The binder covers a largely helical surface of a DUF4142 domain-containing protein from Reichenbachiella, spanning two stretches of chain where hydrophobic side chains lie among glycines, serines and lysines. The structures and binding effects described here come from a prediction model, so they are presumably reasonable guesses, but none is a measurement.

Target sequence: MKILLVIFATSMLISTPVRIDSKIVYKALSGDSMELVTTALAKLEKESESAEVRAYTGALLTKKASFVKGVADKVKAFKEGATMLEEEIEADGANIEFRFLRLAVQEKSPGILGYKDNMDEDKKMILENYSDLSASLRRQIANYAQSSEFMPSSELPK

Starting design: MIEEVKKILEESKEPPSEVLEKAGHVIAKDVTERGSIKIEALELLKKYVEENADKIDPDDYKVLMEGINLGYKNNKDIVDYFILLFPPQ

Folding the sequences together gives this model.
Amino acid sequence: MKILLVIFATSMLISTPVRIDSKIVYKALSGDSMELVTTALAKLEKESESAEVRAYTGALLTKKASFVKGVADKVKAFKEGATMLEEEIEADGANIEFRFLRLAVQEKSPGILGYKDNMDEDKKMILENYSDLSASLRRQIANYAQSSEFMPSSELPK
Amino acid sequence: MIEEVKKILEESKEPPSEVLEKAGHVIAKDVTERGSIKIEALELLKKYVEENADKIDPDDYKVLMEGINLGYKNNKDIVDYFILLFPPQ
Repeated sequence: MKILLVIFATSMLISTPVRIDSKIVYKALSGDSMELVTTALAKLEKESESAEVRAYTGALLTKKASFVKGVADKVKAFKEGATMLEEEIEADGANIEFRFLRLAVQEKSPGILGYKDNMDEDKKMILENYSDLSASLRRQIANYAQSSEFMPSSELPK
Repeated sequence: MIEEVKKILEESKEPPSEVLEKAGHVIAKDVTERGSIKIEALELLKKYVEENADKIDPDDYKVLMEGINLGYKNNKDIVDYFILLFPPQ
């Protein structure tokens, strides 16, 4: 009966706002469509504030930064998105999805921005916890790994 | 690609921010396909940015020159920086 009590507690925590369809977020992050990024951000804006909403928003803002006008403002916008993501990871360092978002952002980020320092640690955490992740998150990581040089499909646990 | 970049930088009457955006977009397309930036493209950008420094926002100038200097030191890192600054359309 202790397992049933844990399920009840988890269900009570899940009584919060309707969850975002993360597929839209990951499709926007993986592609080159600013329309998809804009659409995903607009959907997140309609959601109640949560760690997940802020982490997805932060990652998408780093992608949106490239179409902000002015090269200095692009760099500033990238750093603002990265800071939002960093804040959520700092608050919940055990959250593997947030670490995956950071790895995906950092692998594609310019080295001159100084935002590549967490890739080894985040990869280690992802791989060590892979089998405990939801099927949905494992699918997104596997999709990412198909084109990743840093965390390729061959490194994912079977 | 080099000839198109030269044409944009030499013939355009627009403000430097617009000229650099157009030239940068052309270069970024080539960089995306090639995985590196041609040194001649860096030289063209450097010349233009330095010659027009008085017409370029100081913060933009700093970002542009940091990217150009990075390209001379390490072409690998310049690829992602160029895509951020001048995304392919």

The binder is an 89-residue minibinder. Its helix 4 lies against target V71, A72 and V75, while helix 5 and the following loop reach target S66, V71, P110 and I112. Each variant is compared with the reference, the best design so far, initially the starting design.

L85A with F86I is predicted to impair binding severely. Binder L85, in helix 5, and F86, in the loop, both rest on target V71, and the L85 backbone hydrogen-bonds to target K74. The variant has no reliable pose. Smaller side chains may leave V71 poorly covered, though the two effects cannot be separated.

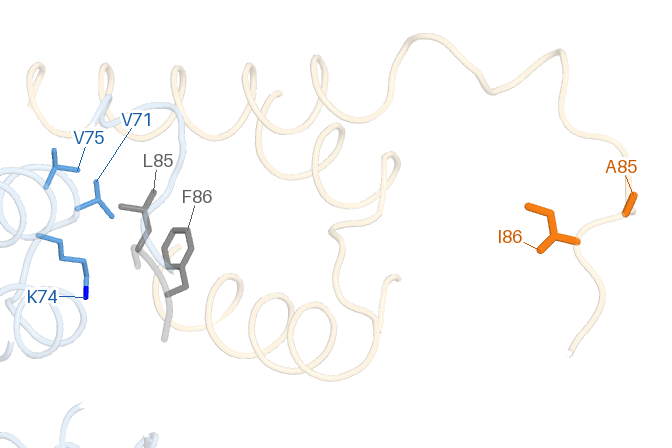
L85A and F86I, overlaid on the reference pose near target V71, K74 and V75, with old side chains gray, new ones orange and target residues blue. Only one of the repeated predictions is pictured each time, with dashes for its possible hydrogen bonds; the discussion ignores those that don't recur across predictions.

L84M is predicted to improve binding. Leucine at this helix 5 position touches target A65, S66 and P110; methionine keeps P110 and trades the others for K74, F78 and L113. Its unbranched, flexible chain probably reaches a more hydrophobic patch. This variant becomes the reference, in which binder Y81 also touches target L113.

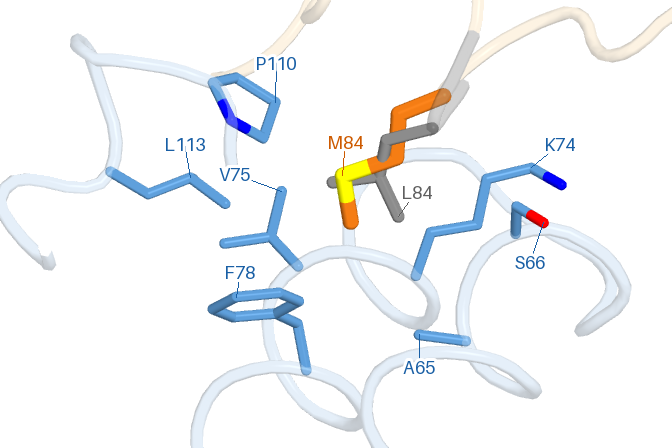
L84M among target A65, S66, K74, F78, P110 and L113.

With Y81M and F86I, predicted binding is greatly reduced. Binder Y81, in helix 5, lies against target P110, I112 and L113, so this pair removes aromatic rings from both that patch and V71. No convincing complex emerges, suggesting that hydrophobicity alone is insufficient at one or both positions.

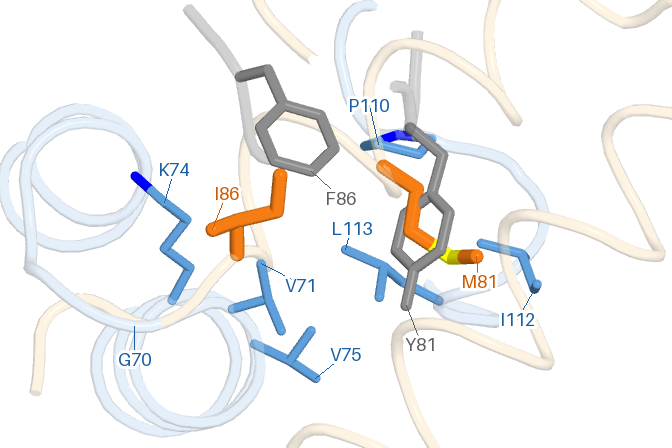
Y81M and F86I on the reference pose, near target V71, P110, I112 and L113.

P87A is predicted to be harmful. The loop proline sits against target S66, whereas alanine finds no stable partner. Binder V63 also loses target V75, and F86 loses V71; new contacts from binder D77 to target G111 and Q89 to F67 apparently do not compensate. Proline's rigidity may keep the tail positioned.

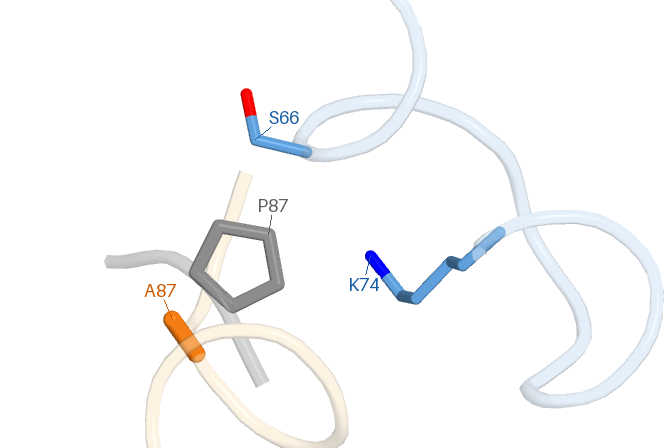
P87A beside target S66 and K74.

Combining Y81A and L85M sharply reduces predicted binding. Alanine removes the ring lying on target P110, I112 and L113, while methionine reshapes a contact with V71. The model cannot place this variant confidently. The missing ring is a plausible cause, but it is not isolated here.

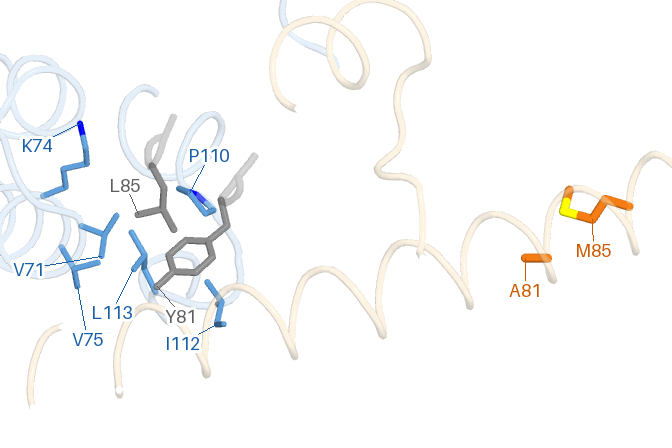
Y81A and L85M on the reference pose, near target V71, P110 and I112.

D59L with L85F is predicted to impair binding. In helix 4, L59 settles on target A72, which aspartate only grazes, and F85 extends beyond V71 to K74, V75 and I112. Binder D77 gains target P110 and a hydrogen bond to the G111 backbone, and M84 gains A65. However, binder V63 loses target A72, L70 loses I112, and Y81 loses P110. The added bulk seems to displace existing packing.

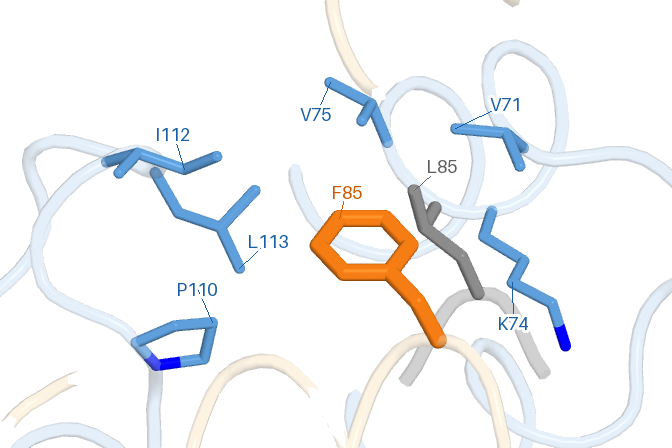
L85F beside target V71, K74, V75 and I112.

E21D is predicted to be very harmful. Binder E21, in helix 2, forms a salt bridge with target K69, while aspartate holds no lasting contact. The charge is the same, so being one methylene shorter probably puts the lysine out of reach.

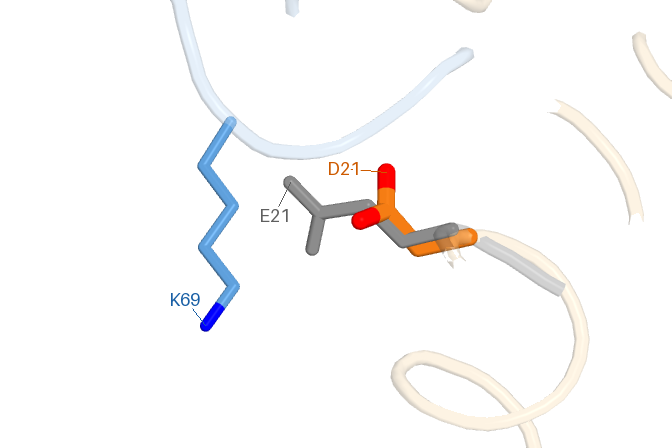
E21D and target K69.

For Y81I with F86I, predicted binding falls steeply. Branched aliphatic side chains replace the rings facing target P110, I112, L113 and V71, and the pose becomes uncertain. Isoleucine may be too short to cover these surfaces, though neither mutation is tested alone.

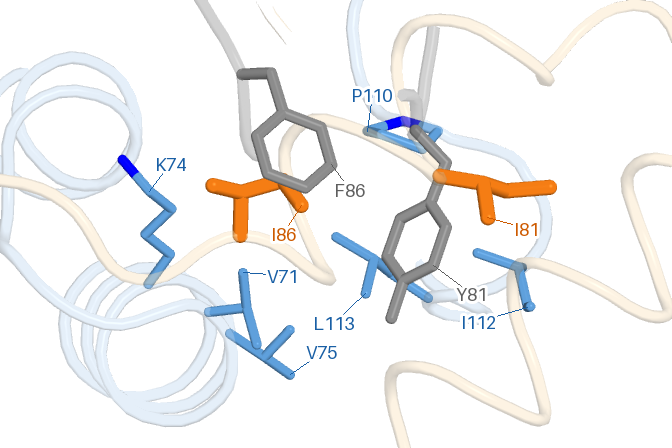
Y81I and F86I on the reference pose, near target V71, P110, I112 and L113.

D80F with Y81F is predicted to impair binding greatly. Both helix 5 residues touch target P110 in the reference, and the variant lacks a dependable pose. Position 81 keeps its ring, so the cause could be its missing hydroxyl, the bulk and lost charge at 80, or both.

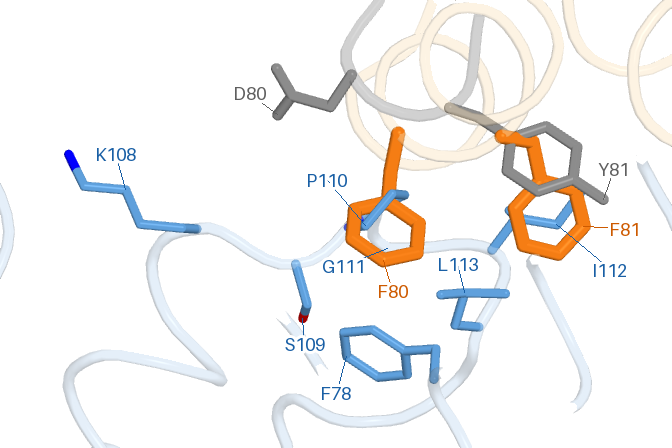
D80F and Y81F on the reference pose, near target S109, P110, G111 and I112.

D60E strongly reduces predicted binding. Binder D60, in helix 4, lies against target V71 and hydrogen-bonds to the backbone of A72. With glutamate, no clear binding mode remains. A backbone partner can adjust very little, so this bond probably needs a carboxylate at aspartate's distance.

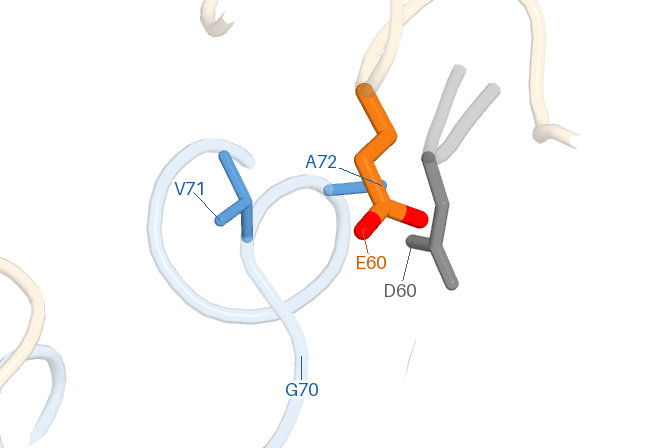
D60E near target G70, V71 and A72.

Y81E is predicted to be highly harmful. It replaces the ring against target P110, I112 and L113 with a charge, and the binder is no longer placed reliably. This single mutation shows that position 81 matters in itself, presumably because a carboxylate suits that nonpolar patch poorly.

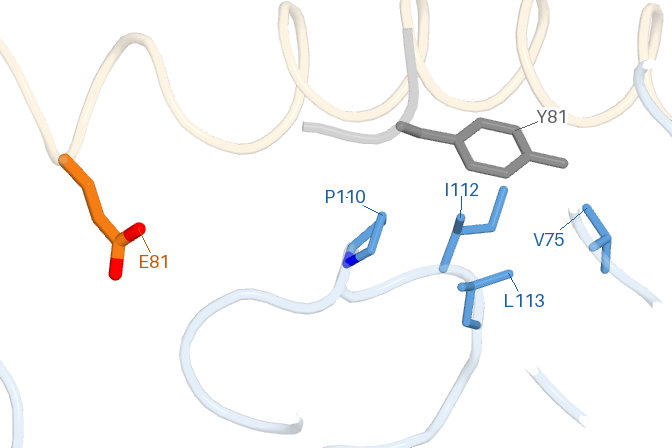
Y81E on the reference pose, near target V75, P110, I112 and L113.

With L64V and F86M, predicted binding is again much reduced. Binder L64, in helix 4, and F86 both contact target V71, and the variant yields no trustworthy pose. Both replacements are hydrophobic but smaller, which may loosen the fit around the valine.

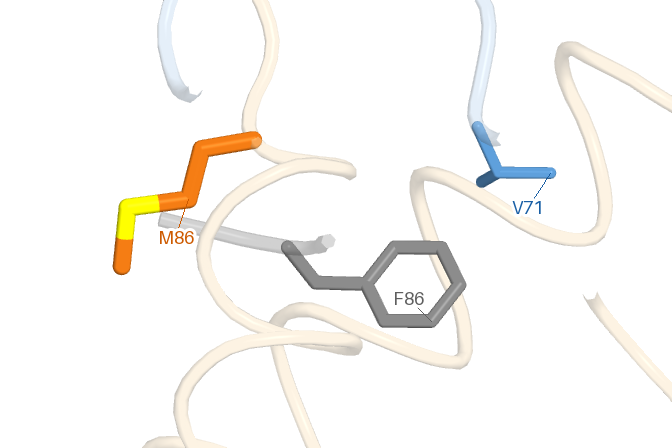
F86M on the reference pose, beside target V71.

D59F with F86D is predicted to impair binding heavily. A ring replaces the glancing contact with target A72, and a charge replaces the ring on V71. The complex is too uncertain to read contacts from, so crowding at 59 and lost hydrophobic cover at 86 both remain possible.

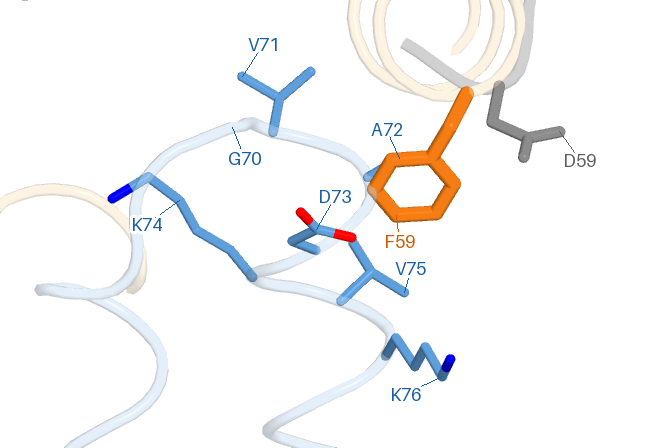
D59F on the reference pose, near target V71, A72 and D73.

D60V with V63I brings a large drop in predicted binding. Valine cannot make D60's side-chain hydrogen bond to the target A72 backbone, and isoleucine enlarges a residue fitted against V71, A72 and V75. There is no secure pose. Losing that bond would fit the D60E result, although position 63 may contribute.

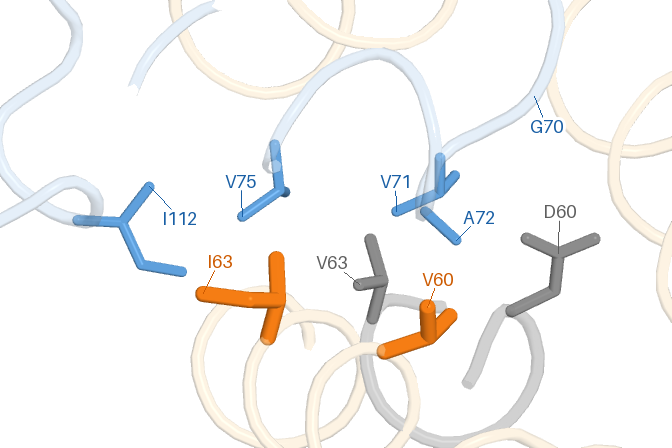
D60V and V63I near target V71, A72 and V75.

D59E with Y81R is predicted to be severely harmful. Glutamate lengthens a marginal contact with target A72, while arginine brings a positive charge to P110, I112 and L113. The model finds no settled arrangement. Given Y81E, I suspect the lost tyrosine, but this pair cannot establish that.

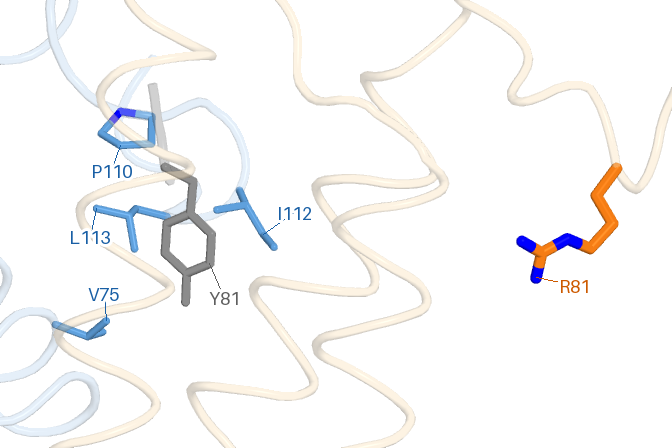
Y81R on the reference pose, near target V75, P110, I112 and L113.

K76P with I83K is predicted to improve binding. Both are in helix 5, and neither original residue contacts the target consistently; P76 stays clear too, and K83 only brushes target S66. The gains are elsewhere: binder E66 meets target I112, and D77 rests on P110 and hydrogen-bonds to the G111 backbone. Proline may adjust the helix to position D77, but neither mutation can be credited alone. Both are carried forward.

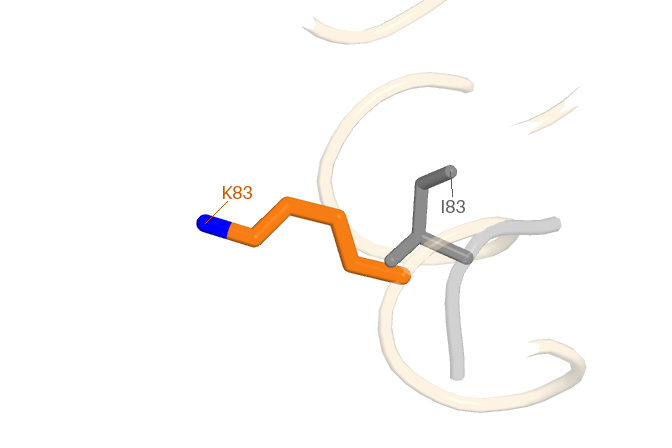
I83K, with no target residue close enough to be drawn.

The best design overall carries K76P, I83K and L84M. It has a confidently modelled interface and is predicted to bind far better than the starting design.

Final design: MIEEVKKILEESKEPPSEVLEKAGHVIAKDVTERGSIKIEALELLKKYVEENADKIDPDDYKVLMEGINLGYKNNPDIVDYFKMLFPPQ

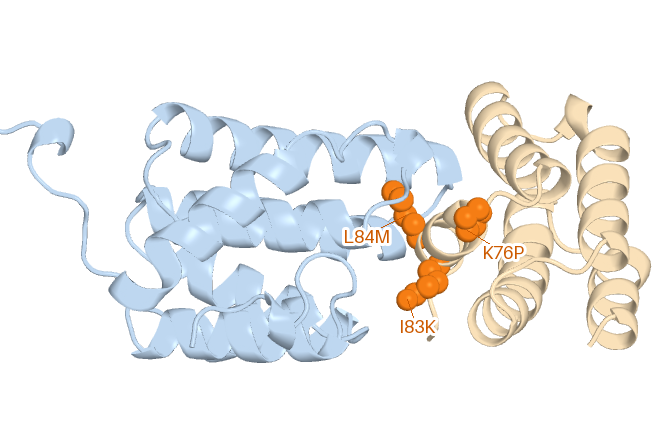
The final complex, target pale blue and binder pale orange, with side chains that differ from the start as orange spheres.

The predictions favor close hydrophobic packing on two parts of this target. Around target V71, A72 and V75, they favor binder V63, L64 and L85, with the short D60 bonding to the A72 backbone. Around target P110 and I112, they favor tyrosine at 81, supported by binder E66, L70 and D80, with D77 bonding to the backbone of target G111 and I112. A flexible methionine at 84 links the two regions, reaching target K74, V75, F78, P110 and L113.

At the edges, the predictions favor proline at 87 against target S66 and F67, and the P76 and K83 pair in helix 5. Binder E21 and F86 also look worth keeping, although their earlier contacts are not among the final design's main ones, and F86 is only ever mutated alongside another residue. The changes to avoid are altering the length of the acids at 21 and 60, putting a charge at 81 and, less certainly, shrinking or enlarging the hydrophobic side chains around target V71.